Engineer: The target is an HPt domain-containing protein from Bdellovibrio sp. NC01: MHDPELLVTVEDLLRLRELDGGEMELMKSVSDYFFKTIFQDFERIQKLNEQEKLFEAQEEAHRLRASCLSLGLRPLGELFGAIEKNFVLWDEHGRREHLVRIEFCLNQSTKELSKVLESLLG

The starting binder is a nanobody, numbered sequentially along its chain: QVQLQESGGGLVQAGGSLRLSCAASAAIFRSNGMGWYRQAPGKERAAAAAATVSGRTRAADSVKGRFTISRDNAKNTVYLQMNSLKPEDTAVYYCAAADDDDPDKIYWGQGTQVTVSS

Here is the predicted structure of the unmutated complex.
């Protein structure tokens, strides 16, 4: 139907290198932490949603959006942004459908990020 | 021409009350969750209170018990009754509506200023 959206914006990753004086340690550190934590953090949002703790889910989504954007994961970041802005307005069905979209995008985004990082770090 | 029209903001002393109104088209009102967000100076816009399409109401902990959201089906209008106002409630208040069918779409009003003096 339409072209796949670019899951990783490499320019955003390279900004981490700029901040690190041309070194790759910040990029590796930020990405390692993201891979270590993102699936747990998403599961926490799913649980908060099931408990109708939507303002807490909003707070977590704000943080996860920032993490995604720092690594160039703009589509995934936008999906977390919708939790931050919209979930309190939605009934359960819409929220569940959105979480399914996030799960799919998260799996695709982490695979693509791994490939891009191998290219940049290797 | 979809439009959310807010009214009712102003200056009030601490401990006072205000009622904000948000008029929407019938289509927006019937099909969307609606709510009030606020942006205090130097802060990001955050949800204060919401009423979903099914009629479920929600309020942030910081305003729970003081702010009440309600819907008037005859006027296609959402109200925010704000009681026991505090200086930290000072913010621009925005009406919002969100469509479950388009998760990236949220409608915003222009905002109305609420200022609570000590």
């Amino acid at each position: 139907m339409h072209d796949p959206e670019l899951l990783v914006t490499v320019e955003d990753l390279l900004r981490l290198r700029e901040l690190d004086g041309g070194e790759m340690e910040l990029m590796k550190s930020v990405s390692d932490y993201f891979f270590k934590t993102i699936f747990q953090d998403f599961e926490r949002i799913q649980k908060l949603n099931e408990q109708e703790k939507l303002f807490e889910a909003q707070e977590e989504a704000h943080r996860l959006r920032a993490s995604c954007l720092s690594l160039g994961l703009r589509p995934l970041g936008e999906l977390f942004g919708a939790i931050e802005k919209n979930f309190v307005l939605w009934d359960e069905h819409g929220r569940r459908e959105h979480l399914v979209r996030i799960e799919f995008c998260l799996n695709q985004s982490t695979k693509e990020l791994s490939k891009v990082l191998e290219s940049l770090l290797g | 021409q979809v439009q959310l029209q807010e009214s009712g903001g102003g200056l009030v002393q601490a401990g006072g009350s205000l009622r904000l109104s948000c008029a929407a088209s019938a289509a927006i009102f019937r099909s969307n969750g609606m709510g009030w967000y606020r942006q205090a100076p130097g802060k990001e816009r955050a949800a204060a209170a919401a009423a979903t399409v099914s009629g479920r109401t929600r309020a942030a902990d910081s305003v729970k018990g003081r702010f009440t959201i309600s819907r008037d089906n005859a006027k296609n209008t959402v109200y925010l009754q704000m009681n026991s106002l505090k200086p930290e409630d000072t913010a621009v208040y925005y009406c919002a509506a969100a469509d479950d069918d388009d998760p990236d779409k949220i409608y915003w009003g222009q905002g109305t200023q609420v200022t609570v003096s000590s």

Where does it sit?

Analyst: On a mostly helical surface, around the target's Lys85 to Asp91 stretch and its Glu52, Leu54 and Phe55. The binder covers this with CDR2, CDR3 and some framework. Every structure and outcome here is computed, with no experimental measurement.

Engineer: Is there any binding penalty from M34I, G35W and I106V?

Analyst: Yes, a large predicted one, with no reliable pose. The binder's Met34 and Gly35 in CDR1, and Ile106 in CDR3, only graze target Leu89. Tryptophan may not fit where glycine sat, but the swaps can't be separated.

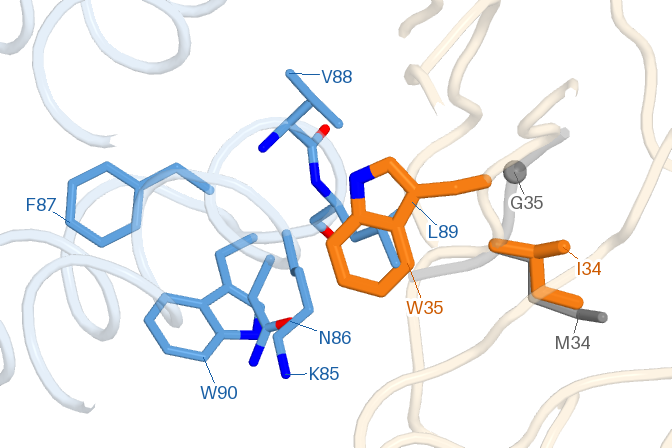
G35W and M34I overlaid on the earlier pose near target Lys85 to Trp90, with old side chains gray, new ones orange and target residues blue. These views use one predicted model apiece and draw its polar contacts as dashes; the description keeps to bonds found in a majority of the models.

Engineer: How do D99S and K105R alter recognition of the target?

Analyst: Predicted recognition improves, and both carry forward. These CDR3 positions still only brush target Trp90 and Asn86, respectively, but binder Asp100 gains a hydrogen bond to the backbone of target Gly94. The effect may be indirect, through the loop's shape.

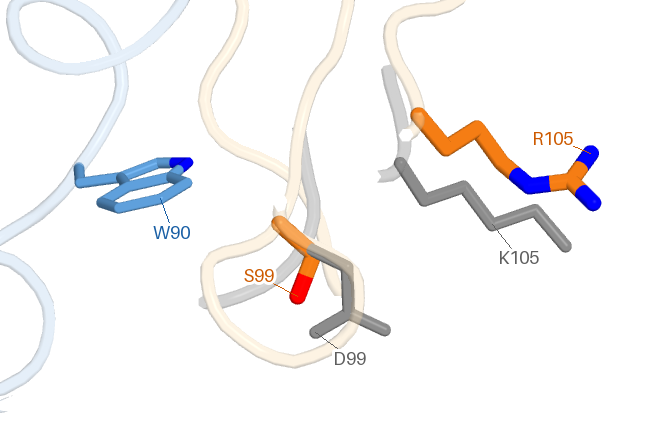
D99S and K105R with target Trp90.

Engineer: Is the variant with D100S and I106P a better binder than the best design so far?

Analyst: No, it's predicted to be far poorer. Binder Pro106 now rests against target Lys85 and Asn86, but Ser100 loses the aspartate's contacts with target Trp90 and Gly94. CDR2 also loosens around target Leu89 to Asp91. Proline's rigid backbone may shift the binder's seating.

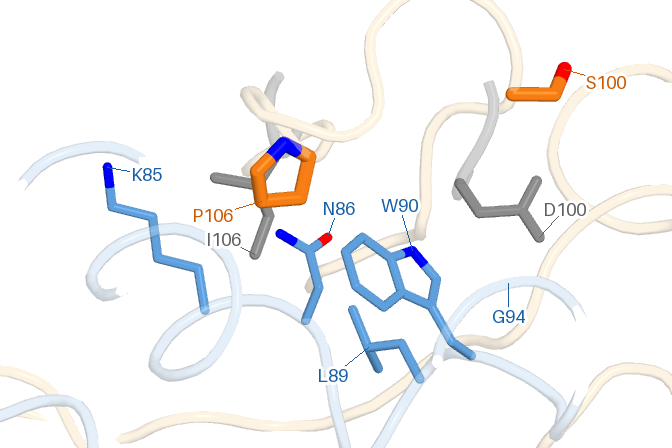
I106P and D100S with target Lys85, Asn86, Trp90 and Gly94.

Engineer: Do G33M and D104W represent an improvement in binding?

Analyst: No, a large predicted regression, without a dependable pose. Binder Gly33 in CDR1 lay just against target Leu89, and Asp104 in CDR3 had no stable contact. Both swaps add bulk, and either could be responsible.

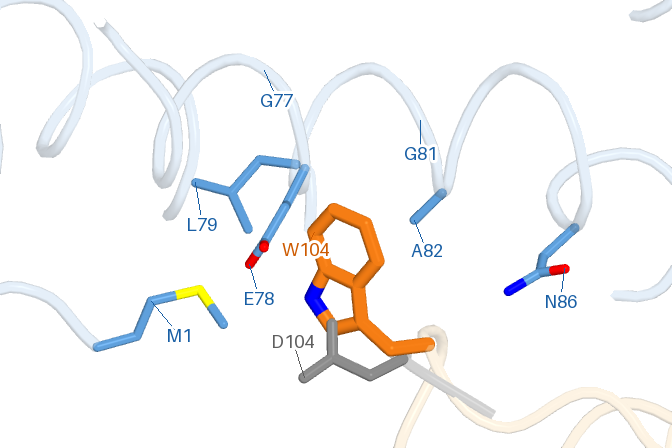
D104W overlaid on the earlier pose near target Glu78, Leu79 and Ala82.

Engineer: Any penalty from T52I and D100R?

Analyst: Yes, a predicted penalty. Binder Thr52 in CDR2 nestled against target Leu89, Trp90 and Asp91, hydrogen-bonding to the aspartate. Isoleucine lacks that hydroxyl, and neither it nor Arg100 holds a contact. New interactions elsewhere, including a salt bridge from binder Arg45 to target Glu84, suggest a shifted pose that doesn't make up the loss.

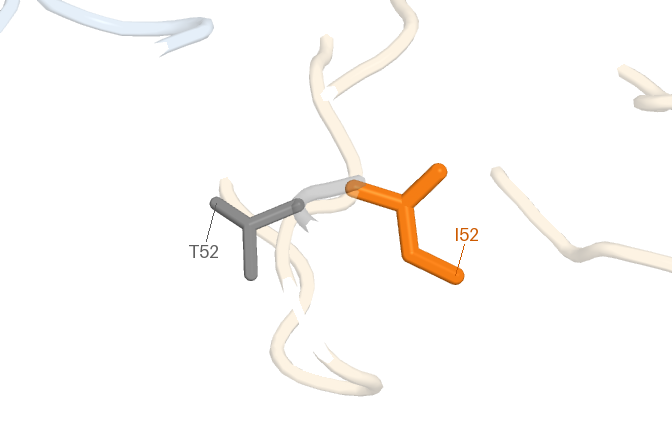
T52I with the old binder overlaid on the new pose, and no target residue near enough to draw.

Engineer: What do R56Y and P103L do to recognition?

Analyst: It worsens in the prediction. In CDR2, binder Arg56 trades its salt bridge with target Glu52 for tyrosine's faint touch on target Asp91. In CDR3, Leu103 keeps target Trp90 and reaches His98 and Arg101, but loses proline's backbone hydrogen bond to target Asn86. Binder Thr52 also loses some packing, so the added reach may come at a cost.

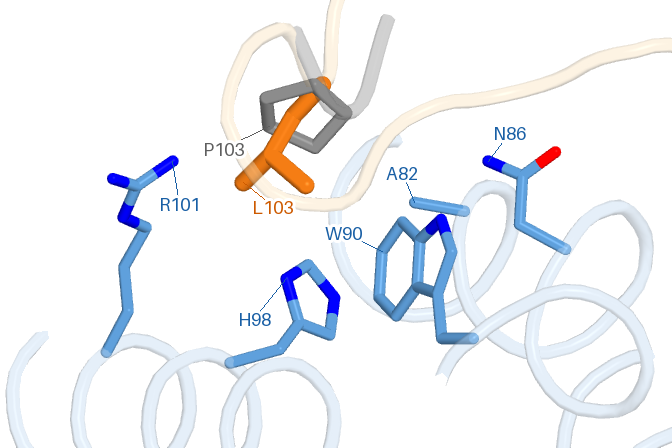
P103L with target Asn86, Trp90, His98 and Arg101.

Engineer: Do A98I and R105T make a better binder?

Analyst: No, a far poorer one is predicted, with no credible pose. Binder Ala98 in CDR3 sat against target Asn86 and Leu89, while Arg105 hardly met the target. A branched side chain may overfill the alanine's space.

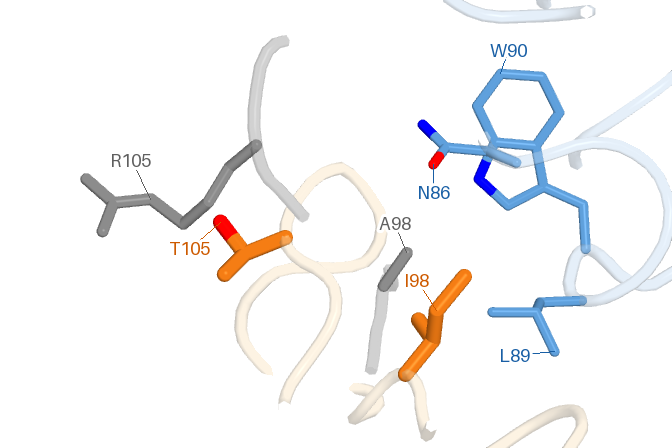
A98I and R105T with target Asn86, Leu89 and Trp90.

Engineer: Is the variant with A98L and S99L an improvement?

Analyst: No, it's another large predicted regression with an unresolved pose. Binder Ser99 only skimmed target Trp90. Enlarging binder Ala98 is the shared feature with the previous variant, which points to crowding without proving it.

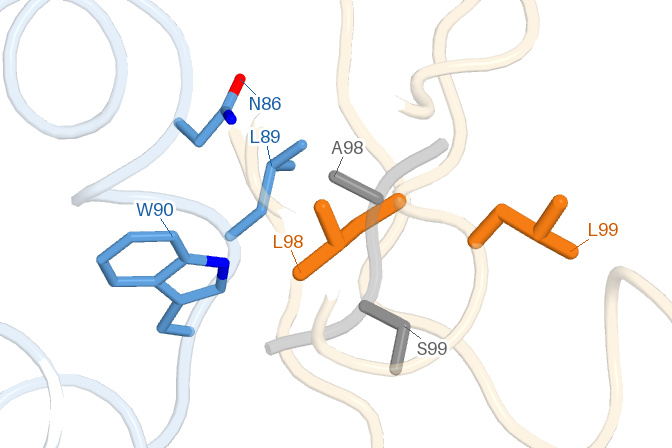
A98L and S99L with target Asn86, Leu89 and Trp90.

Engineer: Is there a penalty from S54V, A97T and D100T?

Analyst: Yes, a large one in the prediction, and the pose is uncertain. Binder Ser54 in CDR2 hydrogen-bonded to target Asp91 through both backbone and side chain, and valine has no hydroxyl to offer. Binder Ala97 near target Leu89 and Asp100 against target Trp90 change too, so the blame is unclear.

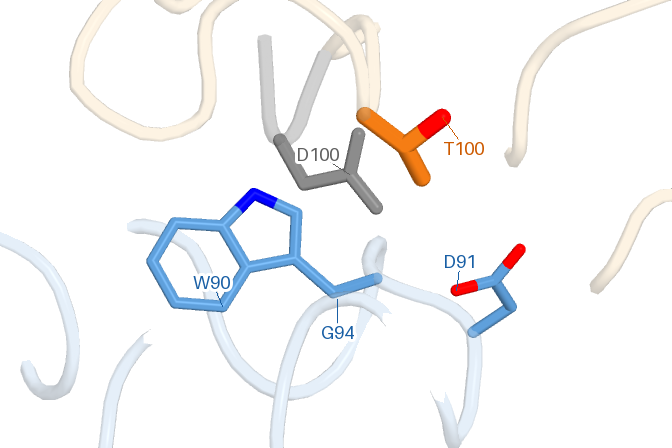
D100T with target Trp90, Asp91 and Gly94.

Engineer: How does recognition change with R58Q, A59M and D100Q?

Analyst: Predicted recognition worsens greatly. Binder Arg58 in CDR2 formed a salt bridge with target Glu52, lay across Leu54, Phe55 and Val88, and hydrogen-bonded to Val88's backbone. The shorter, neutral glutamine keeps only Leu54, probably the main loss. Binder Met59 stays marginal, and Gln100 still packs but lacks the hydrogen bond to target Gly94.

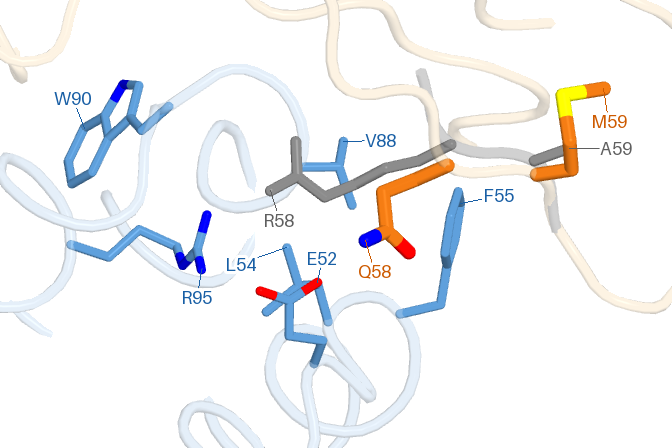
R58Q and A59M with target Glu52, Leu54, Phe55 and Val88.

Engineer: Would S54G and A98Y beat the best design so far?

Analyst: No, they're predicted to be far poorer, with no trustworthy pose. Glycine removes the binder's hydroxyl facing target Asp91, and tyrosine puts a ring in the apparently tight space by target Asn86 and Leu89. Either could hurt.

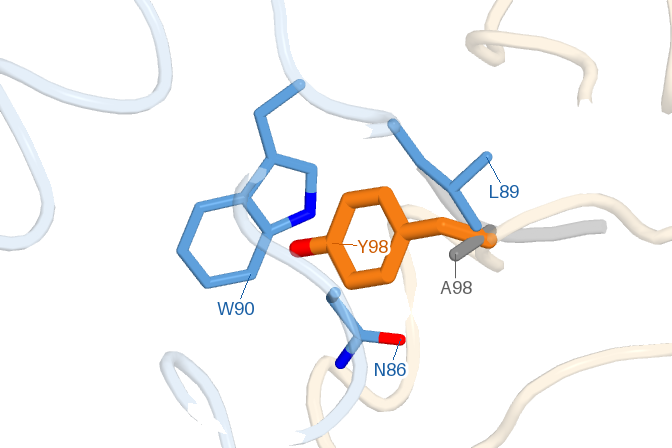
A98Y with target Asn86, Leu89 and Trp90.

Engineer: Do G33A, R56N and A59G improve binding?

Analyst: No, the predicted regression is large, and no pose is convincing. The binder gives up Arg56, which paired with target Glu52, and alters light contacts with target Leu89 and Phe55. Even alanine might be awkward at binder position 33, but the contacts don't settle the cause.

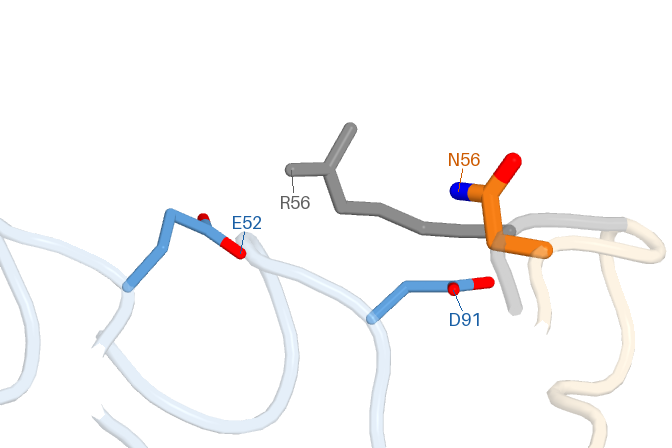
R56N with target Glu52 and Asp91.

Engineer: Any penalty from D100S and I106T?

Analyst: None; it's a predicted bonus, and both carry forward. Binder Thr106 hydrogen-bonds to target Asn86, which isoleucine only grazed, though binder Pro103 loses its own bond there. Ser100 keeps the packing on target Trp90 and Gly94, without the hydrogen bond. The earlier D100S variant differs only in having proline at 106, so threonine is clearly preferred to proline, plausibly for its hydroxyl and freer backbone.

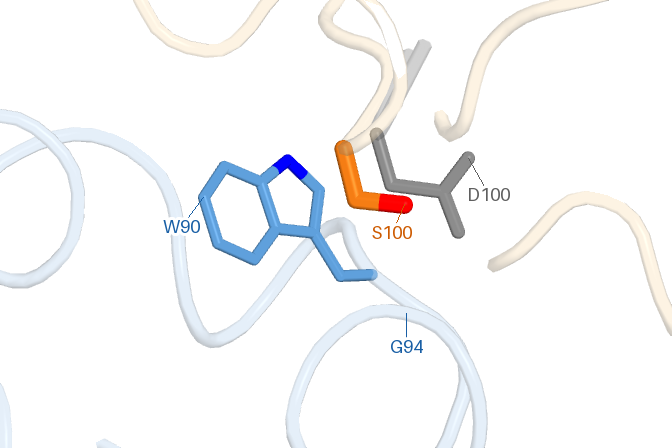
D100S with target Trp90 and Gly94.

Engineer: How do G33L, R58Q and S99K affect recognition?

Analyst: It's predicted to worsen greatly, leaving no reliable pose. The binder again loses Arg58's reach across target Glu52 to Val88, while longer side chains replace small ones beside target Leu89 and Trp90. No single swap can be blamed.

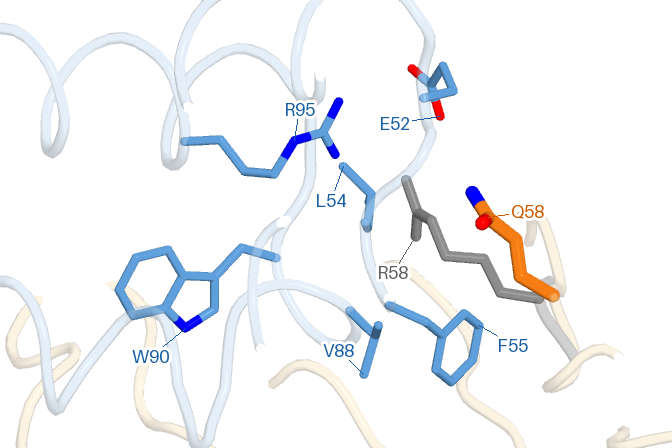
R58Q overlaid on the earlier pose near target Glu52, Leu54, Phe55 and Val88.

Engineer: Is the version with V53L and P103V a better binder?

Analyst: No, they're predicted to be on par, so neither swap is kept. Binder Leu53 in CDR2 brushes target Asp91 as valine did, adding only a light touch on Leu89. Binder Val103 covers target Trp90 and His98 just like proline.

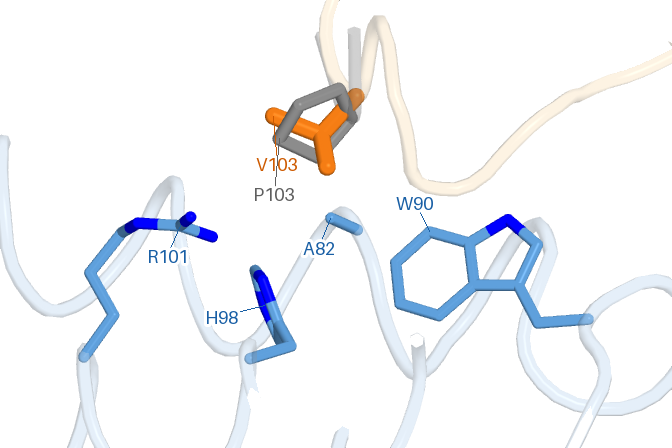
P103V with target Trp90 and His98.

Engineer: Do R56S, D101E and D104F represent an improvement?

Analyst: Yes, a predicted improvement, and all are kept. Binder Asp104 sat near the like charge of target Glu78; phenylalanine removes that and packs against Glu78, Leu79 and Ala82. Binder Glu101 has no lasting contact, where aspartate lay unfavorably near target Glu97. Binder Ser56 gives up the salt bridge to target Glu52, but Arg58 keeps its own and adds a hydrogen bond to target Trp90's backbone. Binder Pro103 regains its bond to target Asn86. New packing and less repulsion are likely reasons, though no swap is isolated.

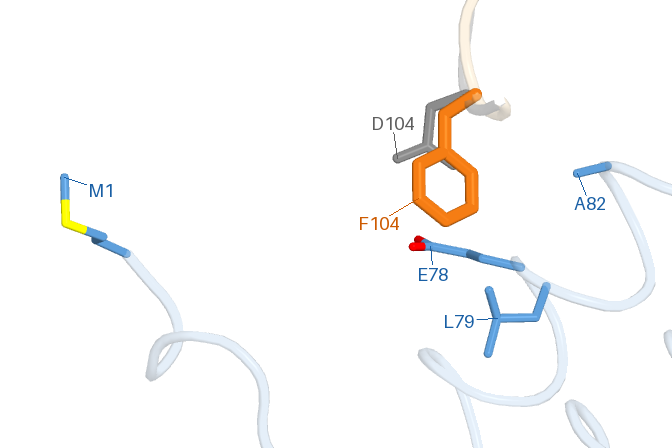
D104F with target Glu78, Leu79 and Ala82.

Engineer: Which design is best overall?

Analyst: That last variant, which carries R56S, D99S, D100S, D101E, D104F, K105R and I106T. It's predicted to bind far better than the start, with a confidently modelled interface: QVQLQESGGGLVQAGGSLRLSCAASAAIFRSNGMGWYRQAPGKERAAAAAATVSGSTRAADSVKGRFTISRDNAKNTVYLQMNSLKPEDTAVYYCAAASSEDPFRTYWGQGTQVTVSS

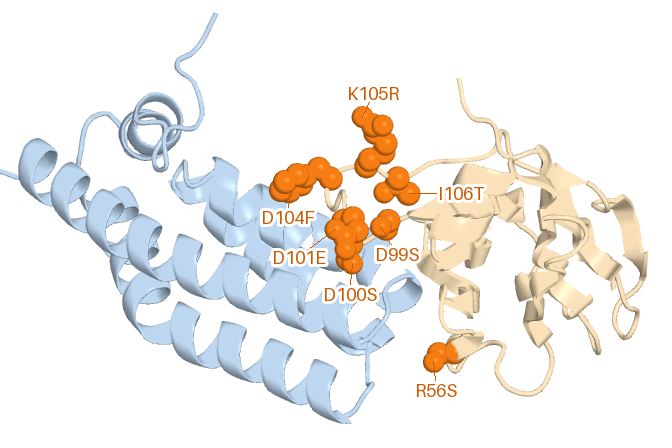
The whole final complex, with the target pale blue, the binder pale orange and side chains that differ from the start as orange spheres.

Engineer: So what does this target want from a binder?

Analyst: The predictions favor keeping the binder's CDR2 anchors: small hydroxyl side chains at 52 and 54 for target Asp91, and arginine at 58 spanning target Glu52, Leu54, Phe55 and Val88. Arginine at 56 is dispensable in the final design. In the binder's framework, Tyr37 meets target Lys85 and Leu89, while Ala47 and Ala60 cover target Phe55.

In CDR3, they favor alanine at 98, serine at 100 and a compact residue at 103 around target Asn86 to Trp90, phenylalanine at 104 against target Leu79 and Ala82, and threonine at 106 for target Asn86.

They argue against enlarging binder positions 33, 35 or 98 near target Leu89, putting proline at 106, or leaving acidic side chains beside target Glu78 and Glu97. Since the swaps came in groups, most of these preferences remain inferences.